# Designing a minibinder against a RelE/ParE family toxin

The target is a bacterial type II toxin-antitoxin system toxin of the RelE/ParE family.

Target sequence: MNLRILVSAIEDLDLGRLFYERQGEGLGAYFLNSLFSEIDSLILYAGIHRKVFGYHRLIARRFPYGVYYRVEDDEVVVVWRVLDLRRSPARIRREVEG

Starting binder: MSDREELKKLAEELKEKMAKDPDSEFRRFFRLLFQRVEDVDDFSDKEVKILLALLKFIDEEVNQ

The predicted pose of the binder on its target:
């Protein structure tokens, strides 16, 4: 199983990094390391997560974030967005469906 | 183009650093981003700048 991350999800992660780093030195690094560990797990566990808005959603364990992904051609996991779940469901739907 | 060349250069430098520290917390993150460096010609200039910023962040964290 191969893993690909869209630039939109990279932008989401950078925004999250900046947000948490402003709250405390090193929290941006902790956020990124935690989120990438969750994303990396998709190499083994892709497809087991519940779908929302037409995408599988991995709920991160340490931060209130959802990783929205699809499995394409049964070979590639494509991470589309990484969004703050504290946003309203309507806003999240619009950003995921973009 | 210079941002794209800087990105490719930094990615290769980080690849060497990650090989020397296989237990680095950022190794998984680097692997995901490195895949995108090979497709960088498909990205806009803004997207290249974002990817470069994240690789620079990793580089700073690895050097601490």
């Amino acid at each position: 199983m191969n893993l690909r991350i869209l630039v939109s999800a990279i932008e989401d992660l950078d925004l999250g990094r900046l947000f948490y780093e402003r709250q405390g030195e090193g929290l941006g690094a902790y956020f990124l390391n935690s989120l990438f560990s969750e994303i990396d797990s998709l190499i083994l566990y892709a497809g087991i997560h519940r779908k929302v808005f037409g995408y599988h959603r991995l709920i991160a364990r340490r931060f209130p974030y959802g990783v929205y992904y699809r499995v394409e051609d049964d070979e590639v996991v494509v991470v589309w967005r990484v969004l703050d779940l504290r946003r309203s469901p309507a806003r999240i739907r619009r950003e995921v469906e973009g | 183009m210079s941002d794209r060349e800087e990105l490719k250069k930094l990615a290769e430098e980080l690849k060497e650093k990650m090989a020397k520290d296989p237990d680095s917390e950022f190794r998984r993150f680097f692997r995901l981003l490195f895949q995108r460096v090979e497709d960088v010609d498909d990205f806009s200039d803004k997207e290249v700048k974002i990817l470069l910023a994240l690789l620079k962040f990793i580089d700073e964290e690895v050097n601490q």

All structures and binding effects here are model predictions, and experiments might show something different.

## Round 1: L32→S, E61→D

Problem: Binder L32, in helix 2, packs against target L3 and F36, while binder E61, in helix 3, grazes target A29. What follows from L32→S with E61→D?

Solution: Computed binding goes down, and the starting design remains the incumbent. No reliable pose emerges. Small, polar serine probably cannot replace leucine against two hydrophobic residues, though D61 may contribute.

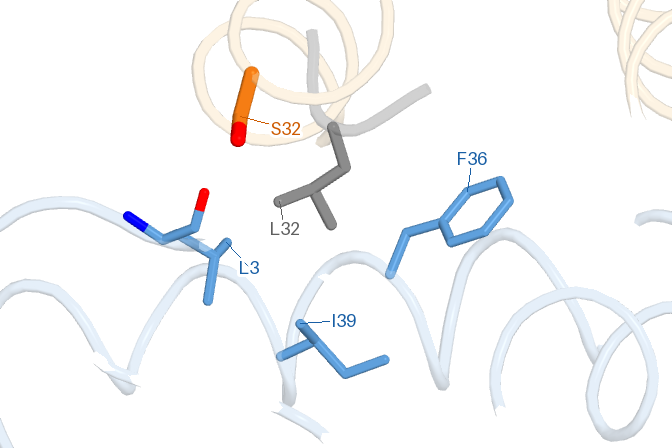
L32→S near target L3, F36 and I39, with the old side chain gray, the new one orange and target residues blue. Dashes in these pictures mark polar contacts in a single prediction; the discussion ignores those that don't recur across predictions.

## Round 2: L54→V, F57→Y

Problem: In binder helix 3, L54 rests on target I10 and D14, and F57 on target R17, A29 and L32. How do L54→V and F57→Y fare?

Solution: The pair is predicted to be tolerated, without displacing the incumbent. Both residues keep their partners, and tyrosine adds a hydrogen bond to the backbone of target A29. Packing elsewhere is both gained and lost, so the effects may cancel.

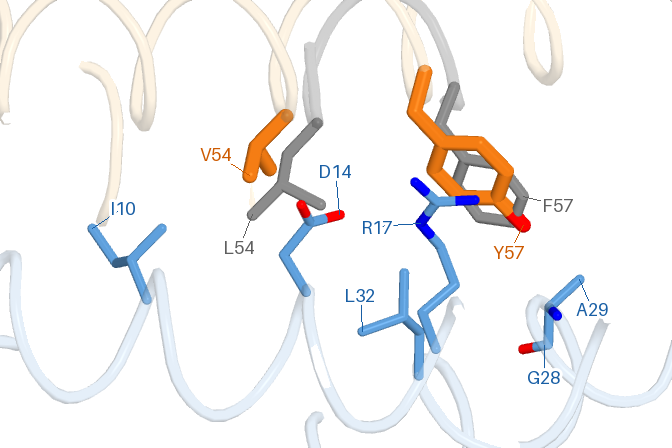
F57→Y and L54→V among target I10, D14, R17, A29 and L32.

## Round 3: F29→L, S44→T, L54→M

Problem: Binder F29, in helix 2, lies against target L32 and F36, L54 meets target I10 and D14, and loop residue S44 has no steady partner. What do F29→L, S44→T and L54→M do?

Solution: Predicted affinity rises, giving a new incumbent. Binder L29 retains only target F36, but M54 now also reaches target L32, and T44 stays free. Flexible methionine may fill this hydrophobic surface better, although its effect is not isolated.

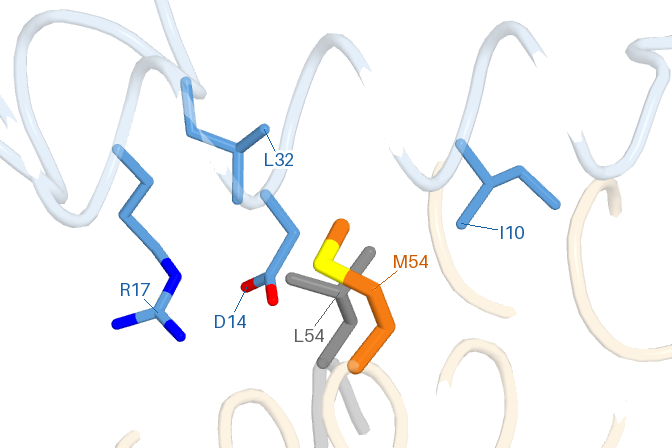
L54→M beside target I10, D14, R17 and L32.

## Round 4: E25→Q, E38→K

Problem: Binder loop residue E25 packs on and hydrogen-bonds to target N33, whereas E38, in helix 2, has no lasting contact. What comes of E25→Q with E38→K?

Solution: Computed binding goes up, and both mutations are kept. Q25 only brushes target N33 and K38 finds no partner, so contacts do not explain the gain. A less negative binder might suit the acidic residues around the site.

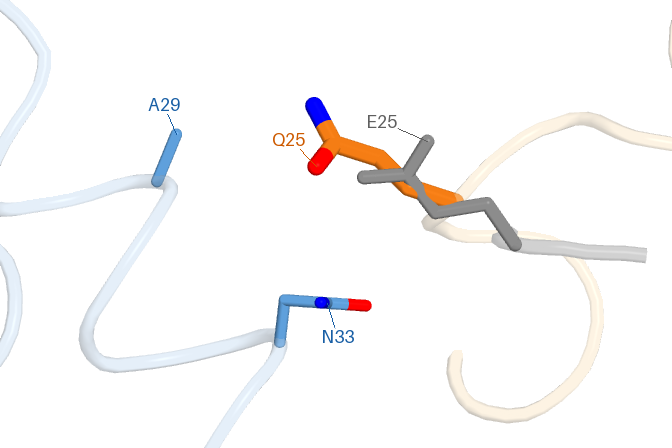
E25→Q near target A29 and N33.

## Round 5: L32→W, I50→Y

Problem: Binder L32 sits against target L3, I5 and F36, and I50, in helix 3, against target V7, I10 and E11. How does the interface respond to L32→W and I50→Y?

Solution: The pair is predicted to be severely damaging and is discarded. The binder has no dependable placement. One or both rings are probably too bulky for the space the aliphatic side chains occupied.

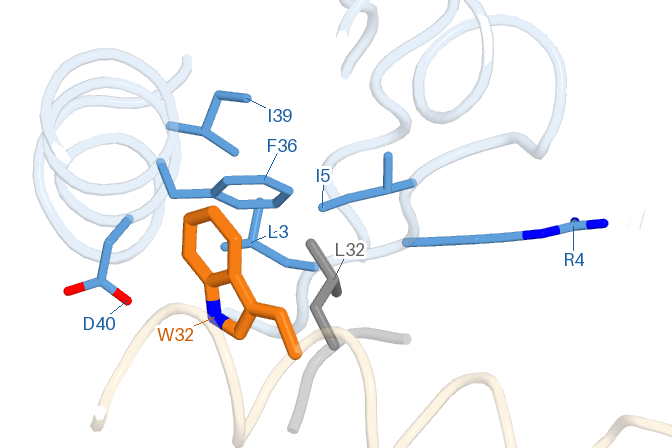
L32→W amid target L3, I5, F36, I39 and D40.

## Round 6: L33→S, R36→I, I50→V

Problem: In binder helix 2, L33 contacts target I10, and R36 lies near the like charge of target R4. Binder I50 covers target V7, I10 and E11. What is the effect of L33→S, R36→I and I50→V?

Solution: Predicted affinity falls steeply, so the incumbent stands. S33 and I36 hold no steady contacts, and V50 keeps only target E11. Binder L32 moves from target L3 and I5 to I10. Lost hydrophobic cover around target V7 and I10 likely outweighs any relief from charge repulsion.

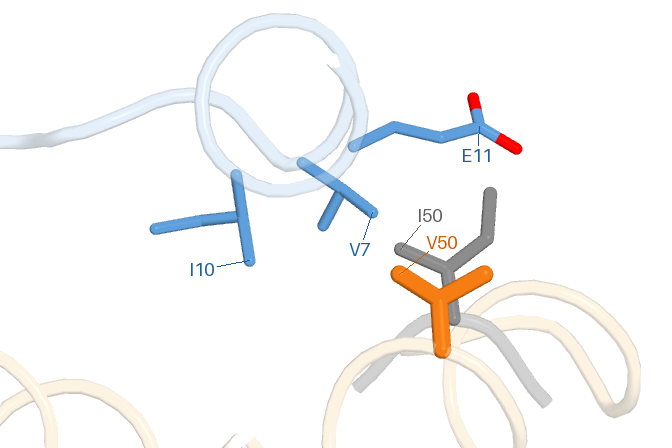
I50→V next to target V7, I10 and E11.

## Round 7: L29→Q, Q35→M

Problem: Binder L29 packs against target F36, and Q35, also in helix 2, skims target L3 and R4. Where do L29→Q and Q35→M lead?

Solution: Computed binding goes down, and neither is retained. Q29 still meets target F36, M35 hardly reaches target L3, and binder M54 trades target L13 for F36. A polar amide may be a poor partner for the aromatic ring, but either mutation could be responsible.

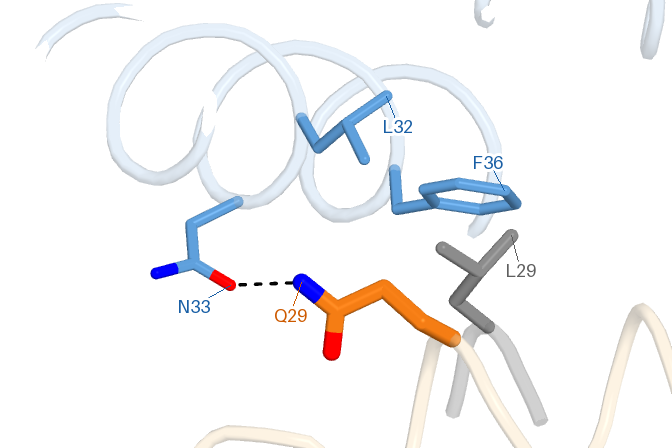
L29→Q beside target L32, N33 and F36.

## Round 8: L32→R, E47→M

Problem: Binder L32 contacts target L3, I5 and F36, while E47, in helix 3, leans on target V7. What happens with L32→R and E47→M?

Solution: Predicted affinity falls sharply, leaving the incumbent in place. No credible pose is found. Burying arginine's charge among hydrophobic residues is the likeliest cause. All three replacements of binder L32 have fared poorly, though each had a companion mutation.

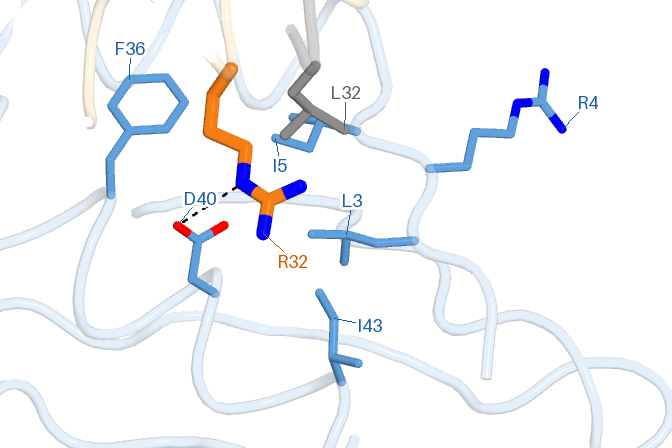
L32→R among target L3, R4, I5, F36 and D40.

## Round 9: M54→Y, E61→I

Problem: Binder M54 now spans target I10, L13, D14 and L32, and E61 only just reaches target A29. What results from M54→Y and E61→I?

Solution: These mutations are predicted to be highly damaging and are dropped. The complex has no well-defined arrangement. Position 54 has accepted leucine, valine and methionine, so a rigid ring may crowd it, although I61 cannot be cleared.

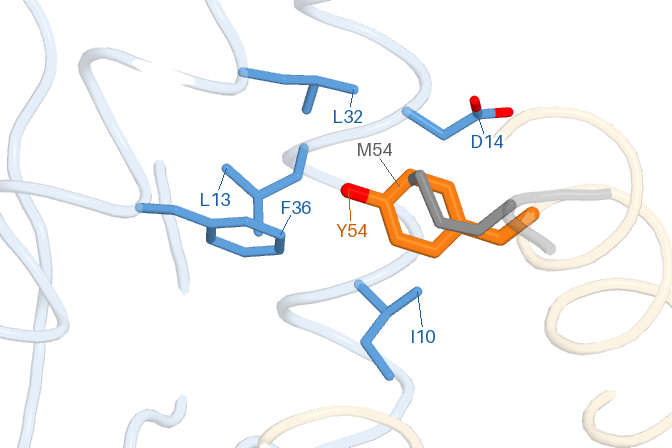
M54→Y against target I10, L13, D14, L32 and F36.

## Round 10: L29→M, L33→A, I50→L

Problem: Binder L29 touches target F36, L33 touches target I10, and I50 touches target V7, I10 and E11. How do L29→M, L33→A and I50→L play out?

Solution: Computed binding goes far down, and the incumbent stays. The binder's position becomes uncertain. All three remain nonpolar, so shape probably matters: alanine may leave a gap over target I10, and leucine branches differently from isoleucine.

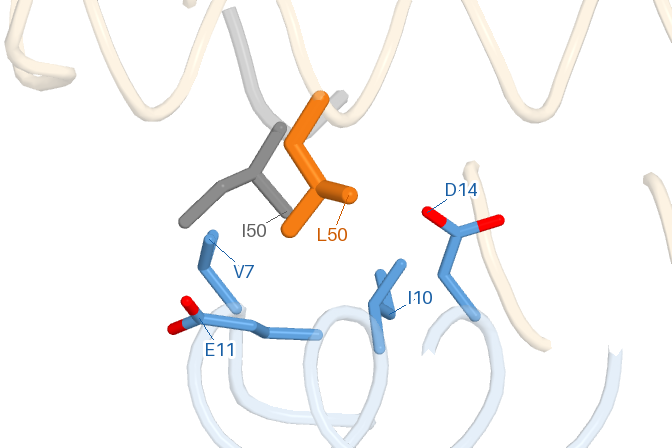
I50→L near target V7, I10, E11 and D14.

## Round 11: D21→N, R36→L

Problem: Binder loop residue D21 has no regular partner, and R36 sits close to target R4. What do D21→N and R36→L bring?

Solution: The pair is predicted to be advantageous and joins the incumbent. N21 remains unengaged, L36 lightly touches target I5, V7 and I10, and binder L51 picks up target V7. Replacing a repelled charge with a nonpolar side chain plausibly helps. Round 6 also removed this charge, but other losses may have masked any benefit.

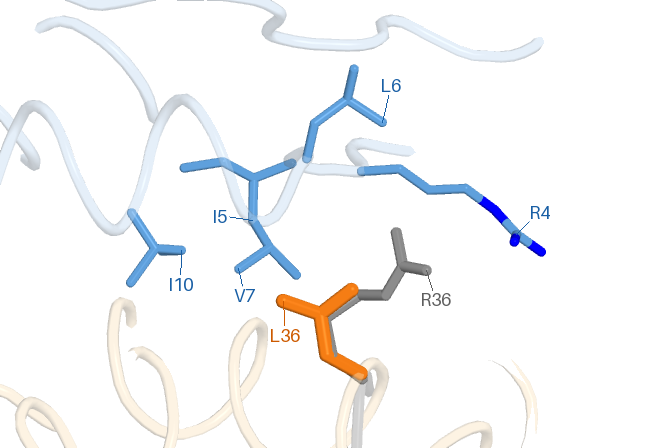
R36→L alongside target R4, I5, V7 and I10.

## Round 12: Q25→P

Problem: Binder Q25 makes glancing contact with target N33. What does Q25→P do to this loop position?

Solution: Predicted affinity holds steady, and Q25 stays. Proline packs against target N33 but has no side-chain hydrogen-bonding group, suggesting that this position does not need one.

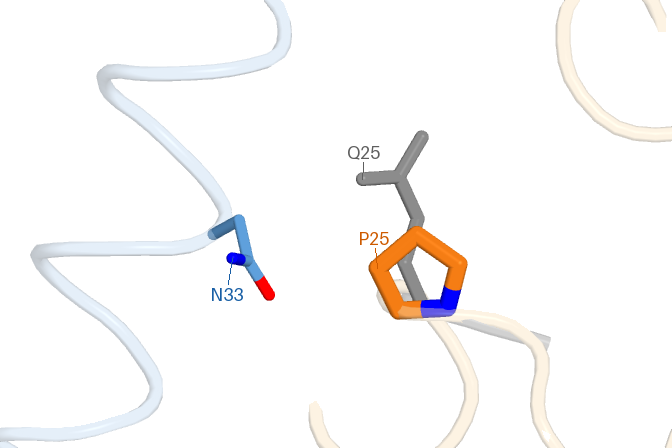
Q25→P next to target N33.

## Round 13: L33→I

Problem: Binder L33 packs against target I10. Does its isomer, introduced by L33→I, behave differently?

Solution: Computed binding goes up, and I33 is carried forward. With only one mutation, the credit is clear. The partner is still target I10, so isoleucine's branching near the backbone presumably improves the fit. The poor results with serine and alanine are consistent with a need for hydrophobic bulk here.

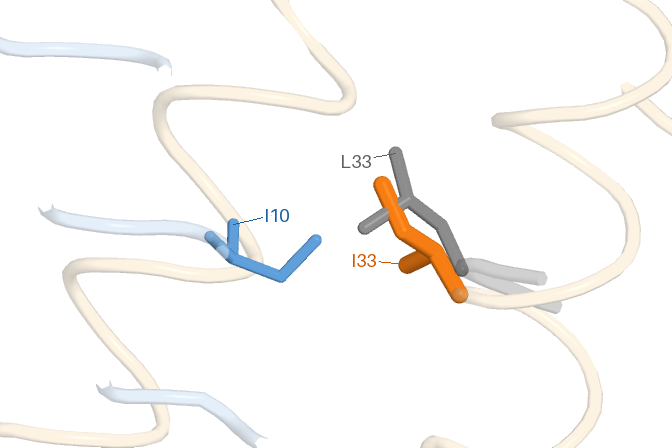
L33→I against target I10.

## Round 14: E47→K, F57→L

Problem: Binder E47 rests on target V7, and F57 lies across target R17, A29 and L32. What follows E47→K with F57→L?

Solution: A large fall in predicted affinity leaves the incumbent unchanged. K47 touches target V7 and E11, but L57 keeps only target R17, and binder I50 slips from target V7 and I10 toward D14. Losing the broad ring probably loosens helix 3, though lysine may share the blame.

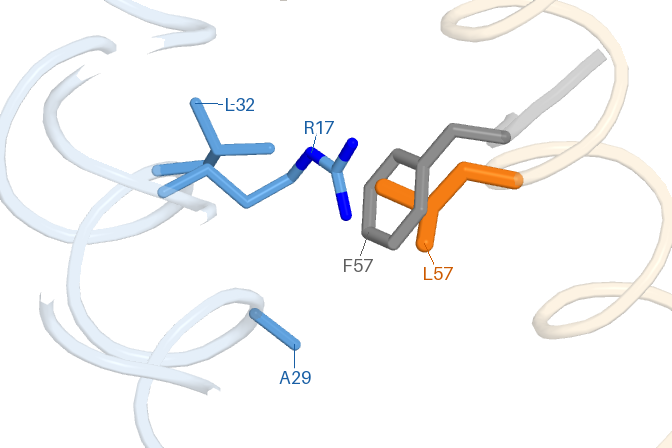
F57→L near target R17, A29 and L32.

## Round 15: L36→Y, F57→M

Problem: Binder L36 brushes target I5 and V7, while F57 contacts target R17, A29 and L32. How do L36→Y and F57→M compare with the incumbent?

Solution: They are predicted to be strongly damaging, and neither is kept. The pose shifts, with Y36 on target I5 and M57 on target R17, G28 and A29. Position 57 loses target L32, and binder L32 loses target L3. This again suggests that position 57 prefers a ring, although bulky Y36 could also drive the shift.

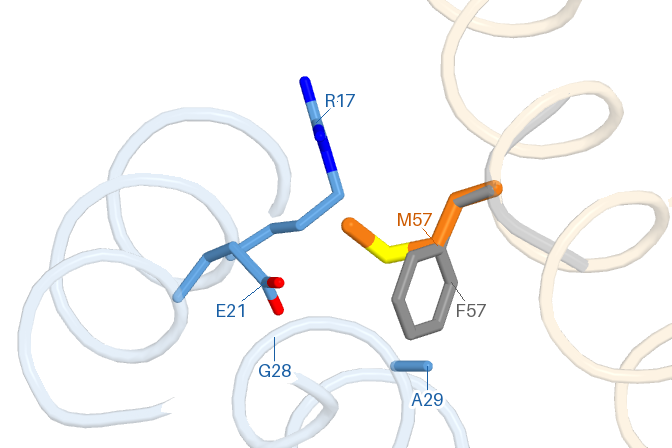
F57→M near target R17, E21, G28 and A29, with the old binder laid onto the new pose.

## Round 16: S24→H, Q35→E

Problem: Binder loop residue S24 has no consistent contact, and Q35 grazes target L3. What changes with S24→H and Q35→E?

Solution: Predicted affinity rises, and both enter the incumbent. Neither new residue touches the target steadily, so the contacts offer no explanation.

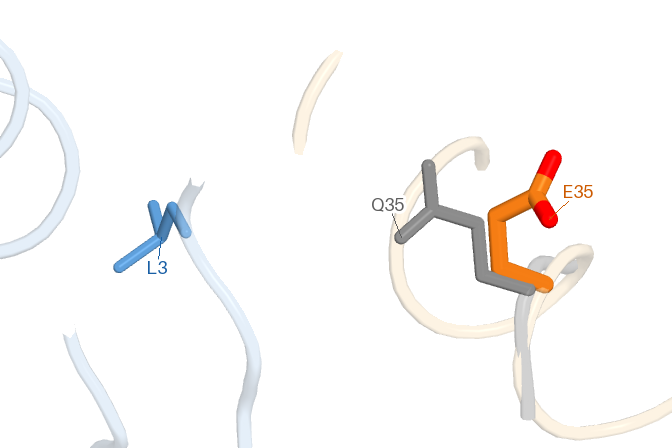
Q35→E near target L3.

## Round 17: D23→E, A53→S

Problem: Binder loop residue D23 has no stable partner, and A53, in helix 3, just reaches target D14. What is the result of D23→E and A53→S?

Solution: Computed binding is essentially unchanged, so the incumbent remains. S53 hydrogen-bonds to target D14, while E23 stays free. The bond may merely replace ones both groups would make with water.

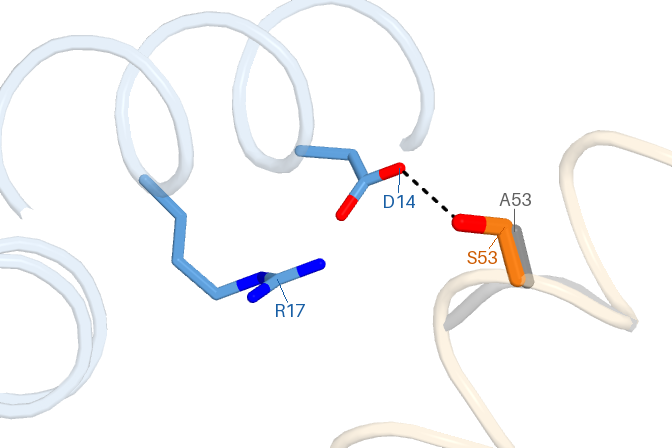
A53→S beside target D14 and R17.

## Round 18: A53→S, D59→N

Problem: Binder A53 again skims target D14, and D59, also in helix 3, has no steady contact. How does A53→S fare alongside D59→N?

Solution: The pair is predicted to be tolerated but is not adopted. The hydrogen bond to target D14 returns, and N59 makes no lasting contact. Two level results suggest that this bond adds little.

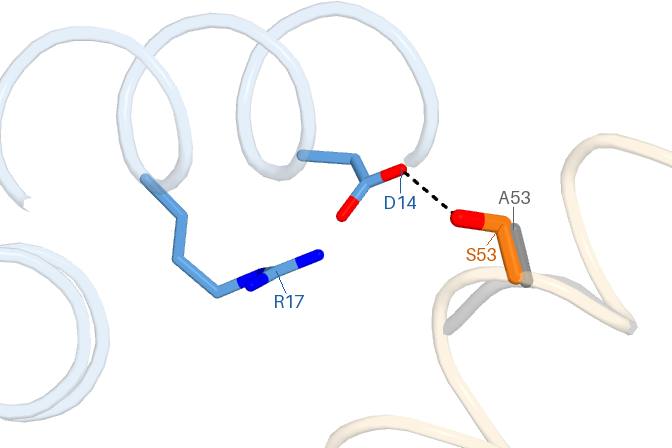
A53→S with target D14 and R17.

## The final design and what the target wants

The best design is the incumbent from round 16, whose predicted affinity is far above that of the start.

Final binder: MSDREELKKLAEELKEKMAKNPDHQFRRLFRLIFELVKDVDDFTDKEVKILLAMLKFIDEEVNQ

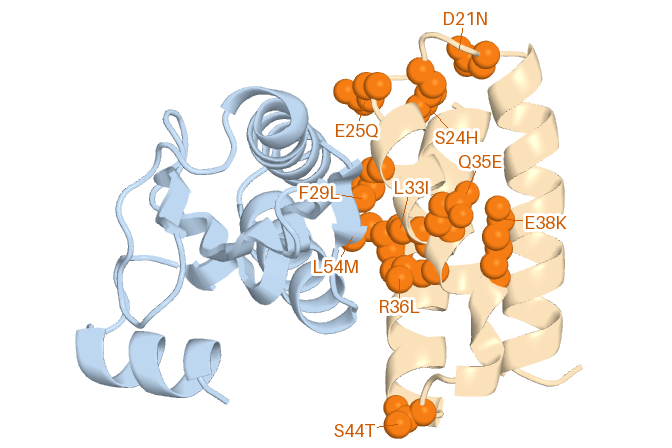
The whole final complex, with the target pale blue, the binder pale orange and side chains that differ from the start as orange spheres.

The predictions favor a closely fitted hydrophobic face on binder helices 2 and 3. In helix 2, L29 covers target L32 and F36, binder L32 joins target strand residues L3 and I5 to F36, and I33 meets target I10. In helix 3, I50 and L51 cover target V7 and I10, and flexible M54 spans target I10, L13, D14 and L32. Position 57 appears to need phenylalanine or tyrosine against target R17, A29 and L32.

Other binder contacts were never varied: R28 forms a salt bridge with target D40, F26 packs on target A29, L32 and N33, and F43 rests on target V7. Leucine is favored over arginine at binder position 36, near target R4, while extra hydrogen bonds bring no clear computed gain.

Most of the evidence comes from combined mutations, but the predictions argue against polar or charged residues at binder positions 29, 32 and 33, large rings at 32, 50 and 54, smaller side chains at 33 and 50, and loss of the ring at 57.